# Changing a minibinder against a Parcubacteria nucleotidyltransferase domain

The target is a polymerase beta nucleotidyltransferase domain-containing protein from the Parcubacteria group, and the binder is a helical miniprotein of 69 residues.

Target sequence: MGKQEIKEKVREAIENSSFKNDIQKVSLFGSHLHETAKEDSDVDILVEFTPESHVGLLKYVEIQYTIEDHIQKKVDLLTPEGLSKFFRDKVINEAELIYER

Starting binder: SAEEEALAIAREIAEIIAPYVREDPERAYRIVRVNYRLWARAGTDEVHRRLLAILRMMREALRRIMRSQ

The two are predicted to dock like this:
């Protein structure tokens, strides 16, 4: 599955979901962005939630699994706060947009 | 020292995962895994080697927590 197909399928999963209004922005980073991924590589997804959203543990897990089920690949779903500050700005600047509110 | 620098970085990552370790260890594991891969690509000096060893230990501890649930 190539980068553009991954991005399209992730966008579809979000747009068809009950949680799209909680999401400000979703972006692709990591090996799938750089097209160095192996067939079993996890898809690295950066998610930014809206300020008014209340995404707790159960909804976060729901988002994770909904995306995984739709694209049939494992996903590493992170918020920007999950990235070490040494890489955070670089990852955000290099990431490719999938979905934006 | 390289050890002190590696520990400082590992401590930052431990603080990032602390809210999740008990209630969402899979999320904690993913956070460590992603940061591991980012650091693994950044270099191969002594600080990197020591940091990656610490992060591998953190992942294994998190795997044990996940298996016990």
């Amino acid at each position: 599955m190539g980068k553009q197909e991954i991005k399209e399928k992730v966008r579809e999963a979000i747009e068809n979901s009950s949680f799209k209004n909680d999401i400000q922005k979703v972006s692709l980073f990591g090996s799938h962005l750089h097209e160095t991924a192996k067939e079993d590589s996890d898809v690295d997804i950066l998610v930014e939630f809206t300020p008014e959203s209340h995404v707790g543990l159960l909804k976060y897990v729901e988002i994770q699994y909904t995306i995984e089920d739709h694209i049939q690949k494992k996903v590493d779903l992170l918020t920007p706060e999950g990235l070490s500050k040494f890489f955070r700005d670089k990852v955000i600047n290099e990431a490719e947009l999938i979905y934006e509110r | 020292s390289a050890e002190e620098e590696a520990l400082a970085i590992a401590r930052e990552i431990a603080e990032i995962i602390a809210p999740y370790v008990r209630e969402d260890p899979e999320r904690a594991y993913r956070i460590v895994r992603v940061n591991y891969r980012l650091w693994a690509r950044a270099g191969t000096d002594e600080v990197h080697r020591r940091l990656l060893a610490i992060l591998r230990m953190m992942r294994e501890a998190l795997r044990r927590i996940m298996r016990s649930q």

The site on the target includes an acidic cluster (Asp42, Asp44, Asp76), hydrophobic residues such as Phe29, Leu78 and Phe87, the stretch from Gly82 to Phe86, and a helix bearing Leu57 and Tyr60.

All structures and binding effects here are computed rather than measured, and could be mistaken. Each candidate is made from the best design so far, called the parent, and compared with it. Residues belong to the binder unless marked as the target's.

(1) Asp24, in a loop, rests against target Leu57. If Asp24Leu is made, does binding suffer? Prediction: Yes, severely. No reliable binding arrangement emerges, although leucine might seem a natural partner for another leucine. The starting contacts do not explain the loss.

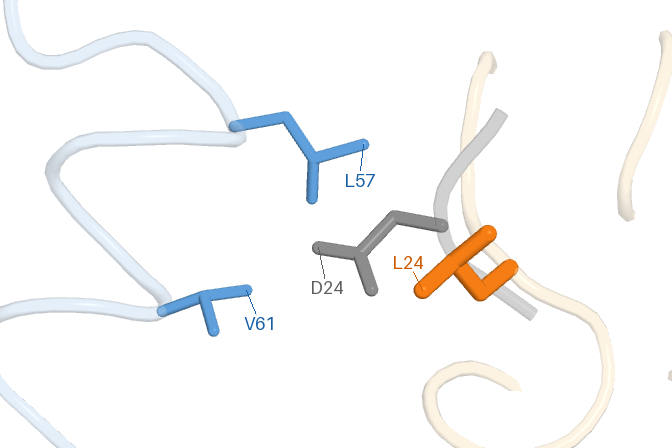
Asp24Leu beside target Leu57 and Val61, with the old side chain gray, the new one orange and target residues blue. Dashes in these pictures mark polar contacts in a single prediction; only those that persist from model to model count as bonds in the text.

(2) In the first helix, Ile9 touches target Phe86, while Glu12 hydrogen-bonds to target Ser84 and the backbone of target Lys85. Does Ile9Val/Glu12Arg weaken or strengthen binding? Prediction: It weakens it greatly, and the binder cannot be placed with confidence. A shorter hydrophobic side chain or the loss of glutamate's hydrogen-bond acceptors could be responsible.

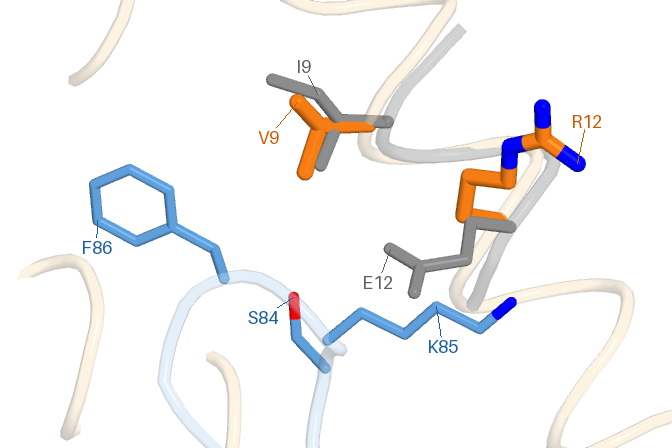
Ile9Val/Glu12Arg with target Ser84, Lys85 and Phe86.

(3) Val34, in the second helix, nestles against target Phe29, Asp76 and Leu78. Does Val34Met compromise binding? Prediction: Yes, badly, leaving no dependable model of the complex. Methionine is also hydrophobic, so its longer, unbranched shape is the likely problem.

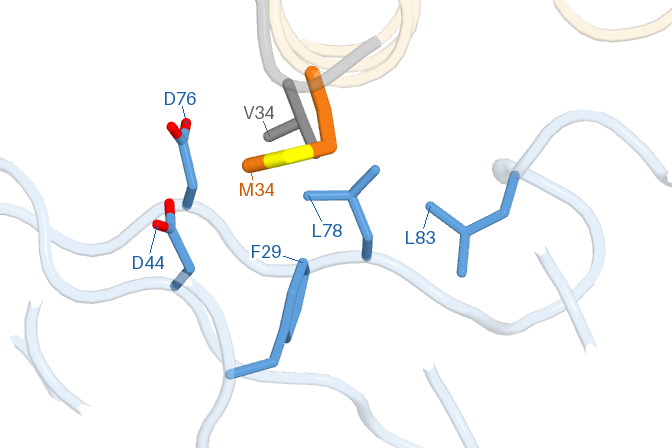
Val34Met among target Phe29, Asp76 and Leu78.

(4) Arg33, in the second helix, forms salt bridges with target Asp42 and Asp76. Does the Arg33Lys candidate lose its grip? Prediction: No, its grip tightens, and it becomes the parent. Lysine bridges the same aspartates, keeping positive charge against the acidic cluster. Its smaller charged group may fit more comfortably, but the contacts show no clear cause.

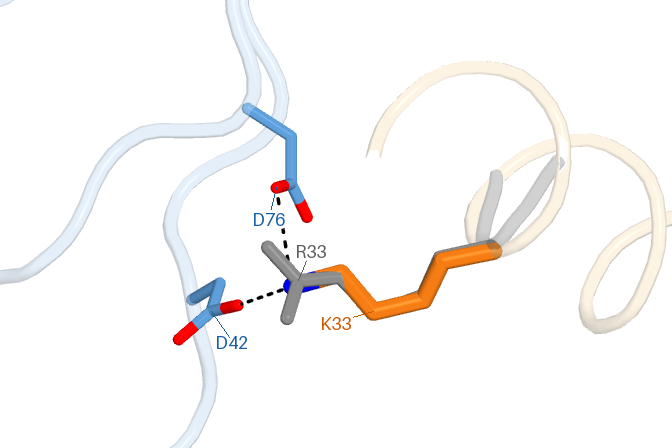
Arg33Lys with target Asp42 and Asp76.

(5) Further along that helix, Asn35 hydrogen-bonds to the target backbone at Gly82 and Ser84, and Arg41 grazes target His34. Is Asn35His/Arg41Ser a gain or a loss for binding? Prediction: Seemingly a large loss, with no convincing bound position. Histidine may be unable to reproduce the amide's backbone bonds, though the change at 41 could contribute.

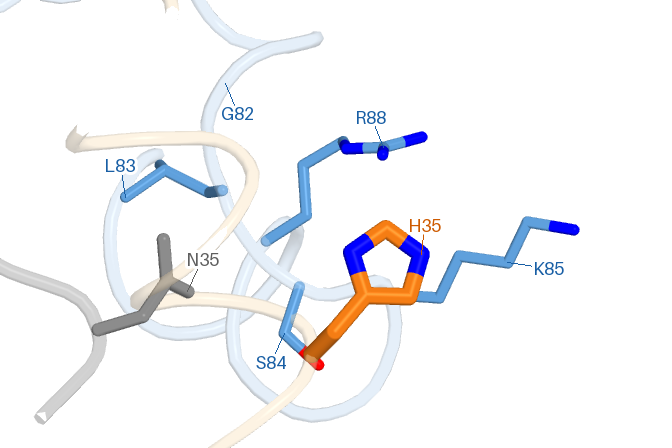
Asn35His, laid onto the parent's pose, near target Gly82, Leu83 and Ser84.

(6) Also in the second helix, Arg30 lies against target Gln64 and Asp76, Ile31 against target Gly82, and Val34 against target Phe29, Asp76 and Leu78. Does Arg30Asn/Ile31Trp/Val34Asn bind more tightly than the parent? Prediction: No, binding is far weaker, and the binder's placement is uncertain. Lost charge, added bulk and a polar group facing hydrophobic residues are all plausible causes that cannot be separated here.

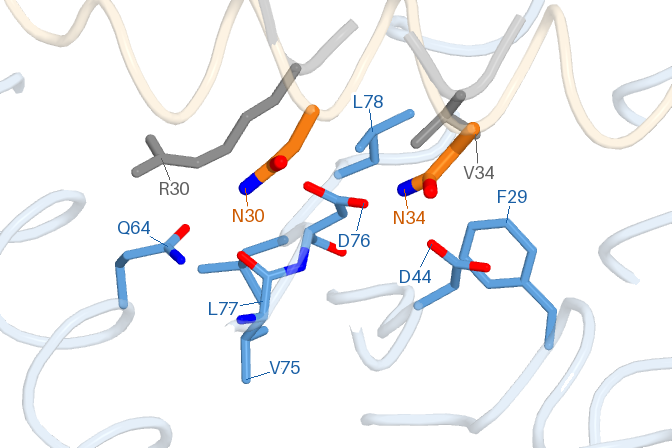
Arg30Asn and Val34Asn, laid onto the parent's pose, with target Phe29, Gln64, Asp76 and Leu78.

(7) Thr44, in a loop, and Arg50, in the third helix, make no lasting contact with the target. If Thr44Asp/Arg50Leu is made, does binding suffer? Prediction: No, it improves, and both changes carry forward. Neither new residue engages the target, so the effect is presumably indirect, perhaps through the binder's fold.

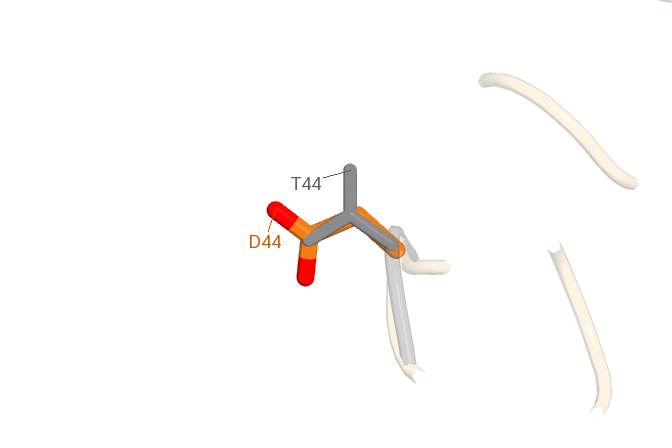
Thr44Asp, with no target residue near enough to draw.

(8) The parent still has Asp24 against target Leu57. Does Asp24Asn weaken or strengthen binding? Prediction: It weakens it sharply. Asn24 touches target Leu57 and Val61. Meanwhile Arg30 gains a salt bridge to target Glu68 and a hydrogen bond to the backbone of target Val75, but also comes close to target Lys74. That meeting of positive charges may be costly, although it hardly accounts for so large a drop.

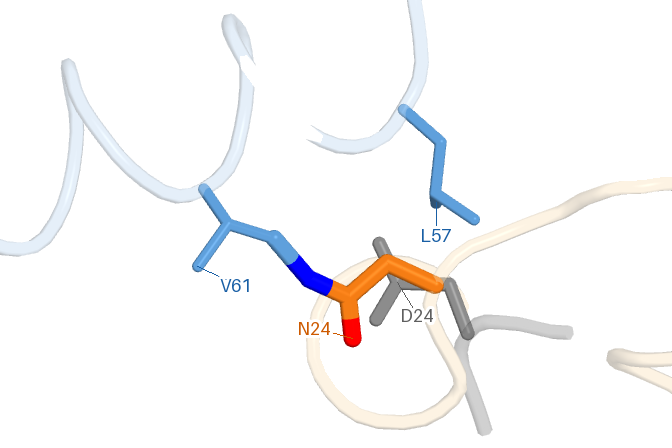
Asp24Asn with target Leu57 and Val61.

(9) Asp24 leans on target Leu57, whereas Ala53 and Arg59, in the third helix, have no regular target partner. Does Asp24Asn/Ala53Glu/Arg59Leu compromise binding? Prediction: It doesn't; it strengthens it, giving a new parent. Asn24 stays on target Leu57, and Arg30 now bridges target Asp42 and Asp76 and hydrogen-bonds to the backbone of target Val75. Since Asp24Asn alone fares poorly, one or both third-helix changes appear to make the difference, without directly engaging the target.

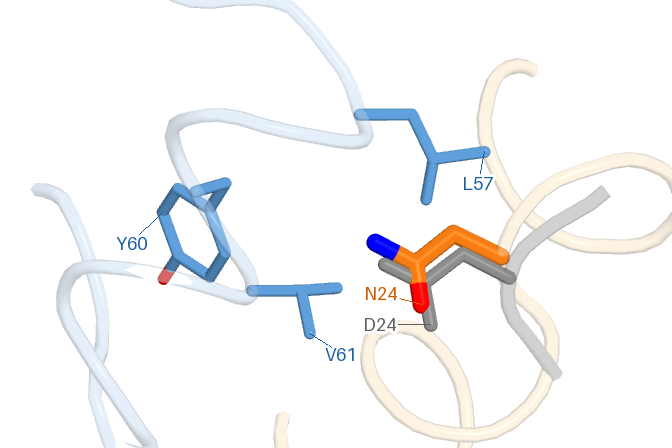
Asp24Asn with target Leu57, Tyr60 and Val61.

(10) Glu12 hydrogen-bonds to target Ser84 and Lys85, and Leu38, in the second helix, sits against target Phe87 and Val91. Does the Glu12Ile/Leu38Ser candidate lose its grip? Prediction: Yes, its grip loosens drastically, and no trustworthy complex results. Isoleucine's side chain cannot hydrogen-bond and serine offers little hydrophobic surface, so either change could be to blame.

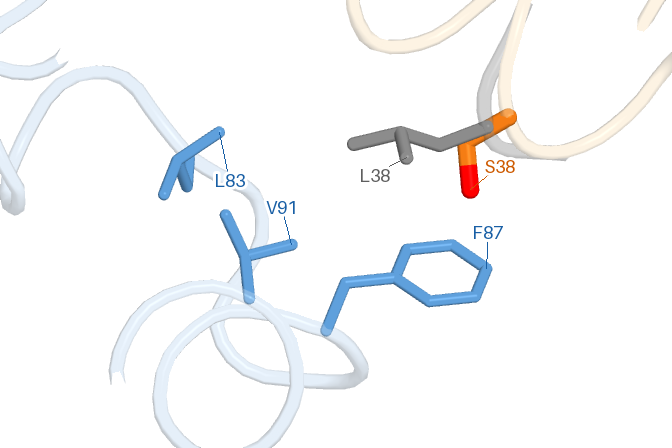
Leu38Ser, laid onto the parent's pose, with target Leu83, Phe87 and Val91.

(11) Asn24 touches target Leu57, Lys33 pairs with target Asp42 and Asp76, and Leu59 has no consistent target contact. Is Asn24Asp/Lys33Arg/Leu59Met a gain or a loss? Prediction: Seemingly a loss. Arg33 keeps the salt bridges, but Asp24 only brushes target Leu57 and Val61, and Met59 stays out of the interface. Arg30 loses its bridges to target Asp42 and Asp76, which may explain the decline, though no single change can be held responsible.

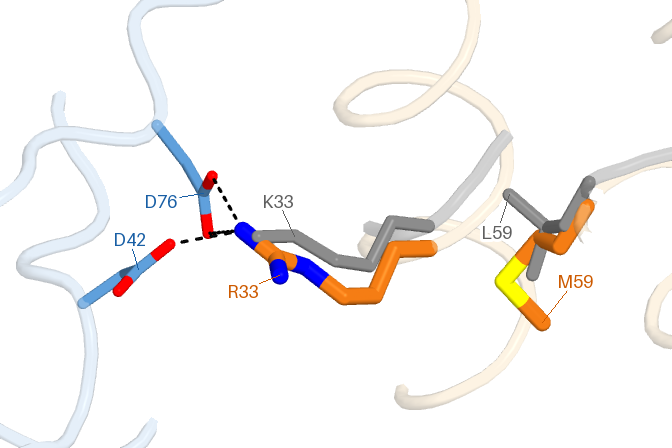
Lys33Arg and Leu59Met, with target Asp42 and Asp76.

(12) Leu51, in the third helix, makes no sustained contact with the target. Does Leu51Ala bind more tightly than the parent? Prediction: Yes, and it takes over as parent. Ala51 has no target partner either, and Glu12 stops packing against target Lys85 while keeping its hydrogen bonds. The contacts leave the gain unexplained.

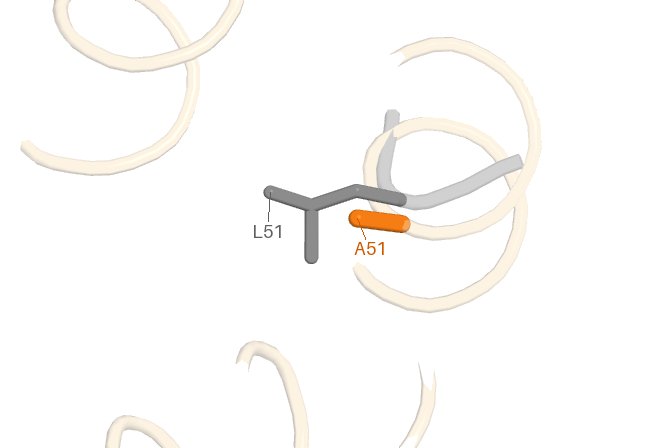
Leu51Ala, with no target residue within drawing range.

(13) Val34 remains seated on target Phe29, Asp76 and Leu78. If Val34Ser is made, does binding suffer? Prediction: Yes, heavily. Of those partners, serine keeps only target Leu78, while Arg30 picks up a contact with target Gln64. A small polar side chain probably leaves this largely hydrophobic spot underfilled.

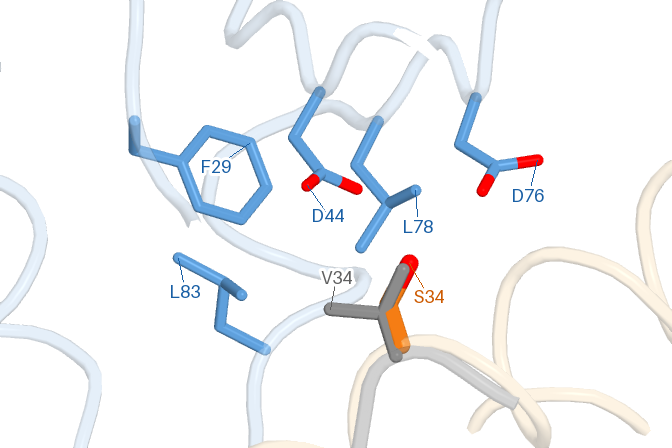
Val34Ser with target Phe29, Asp76 and Leu78.

(14) Val34 meets target Phe29, Asp76 and Leu78, and Trp39, later in the same helix, lies against target Phe86 and Phe87. Does Val34Trp/Trp39Gln weaken or strengthen binding? Prediction: It weakens it greatly, with no credible docking. Crowding at 34 and lost aromatic packing at 39 are both possible reasons.

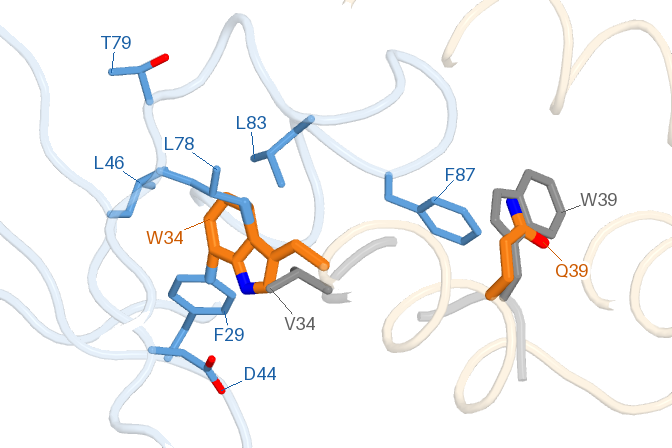
Val34Trp/Trp39Gln with target Phe29, Asp44, Leu78 and Phe87.

(15) The parent's Trp39 spans target Phe86 and Phe87. Does Trp39Ile compromise binding? Prediction: Yes, binding is weaker. Isoleucine holds on to target Phe87 but loses target Phe86, suggesting that the breadth of the aromatic ring matters as well as its hydrophobicity.

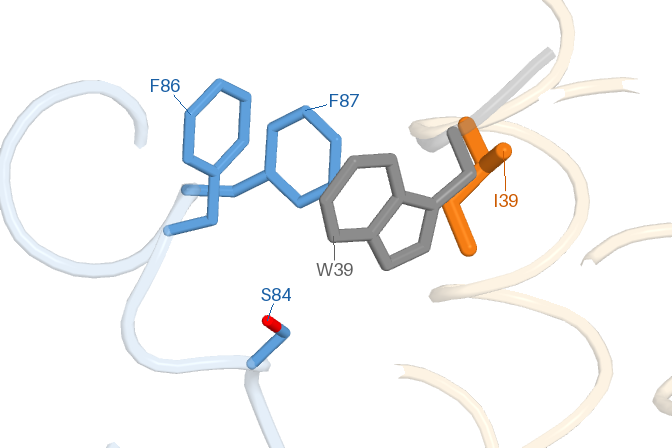
Trp39Ile with target Ser84, Phe86 and Phe87.

(16) Ile16, in the first helix, covers target Gly82, and Asn35 bonds to the target backbone at Gly82 and Ser84. Does the Ile16Leu/Asn35Arg candidate lose its grip? Prediction: Yes, by a wide margin, and its position on the target is unresolved. Arginine, like histidine, may be too large for asparagine's backbone bonds, but neither is tested alone.

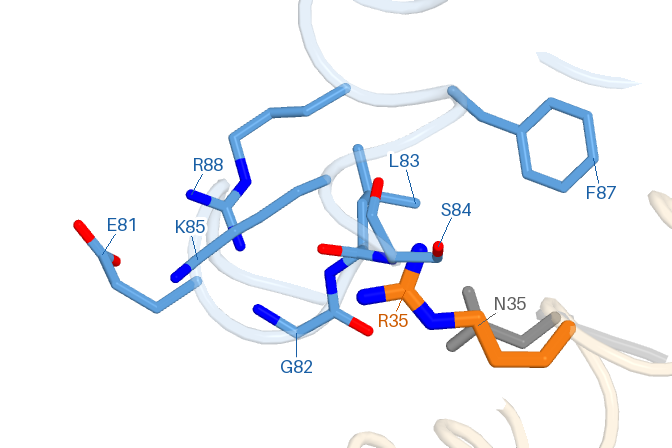
Asn35Arg, laid onto the parent's pose, near target Gly82, Ser84 and Arg88.

(17) Glu23, ending the first helix, skims target Leu57, and Val34 contacts target Phe29, Asp76 and Leu78. Is Glu23Ser/Val34Trp a gain or a loss? Prediction: Seemingly a large loss. Ser23 keeps the same light touch, while Trp34 presses on target Phe29, Gly30, Asp44 and Leu78 and hydrogen-bonds to that aspartate. However, Arg37 loses its bridge to target Asp44, and Arg30 its bonds to target Asp42 and Val75. The bulky ring probably makes its contacts at its neighbors' expense.

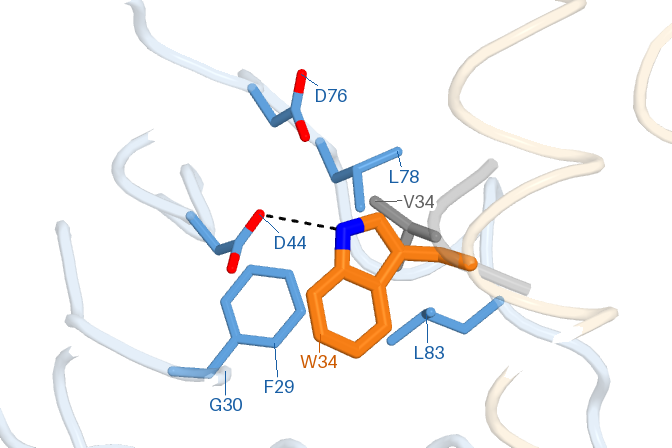
Val34Trp with target Phe29, Gly30, Asp44 and Leu78.

The best design overall is candidate 12, which carries Asp24Asn/Arg33Lys/Thr44Asp/Arg50Leu/Leu51Ala/Ala53Glu/Arg59Leu. It is predicted to bind far better than the starting design, with a confidently modelled interface.

Final binder: SAEEEALAIAREIAEIIAPYVRENPERAYRIVKVNYRLWARAGDDEVHRLALEILRMMLEALRRIMRSQ

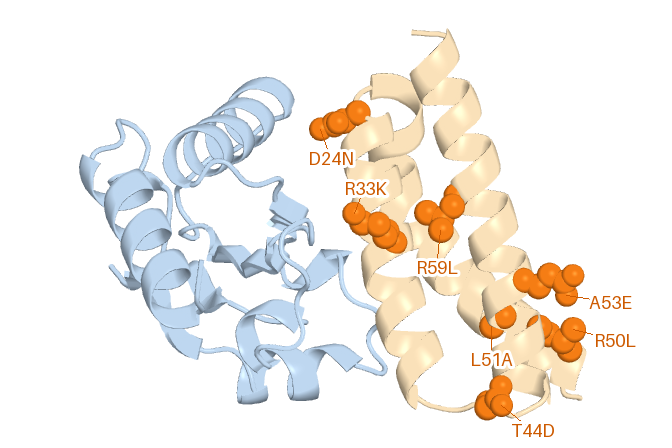
The final complex, with the target pale blue, the binder pale orange and side chains that differ from the start as orange spheres.

For this target, the predictions favor a binder whose second helix carries most of the interface. Positive side chains at 30, 33 and 37 meet the target's acidic cluster, with lysine preferred to arginine at 33. Compact, hydrophobic Val34 suits target Phe29 and Leu78, the amide of Asn35 bonds to the target backbone, and Leu38 and the broad ring of Trp39 together cover target Phe86, Phe87 and Val91. From the first helix, Glu12 adds hydrogen bonds and Ile16 adds packing. The evidence is most direct at 33, 34 and 39; the rest comes from contacts and combined changes.

The predictions also reward some changes outside the interface, and accept Asn24 only alongside such changes. They argue against leucine at 24, larger or polar residues at 34, a smaller side chain at 39, and combinations that disturb the salt bridges or the hydrogen bonds of Glu12 and Asn35.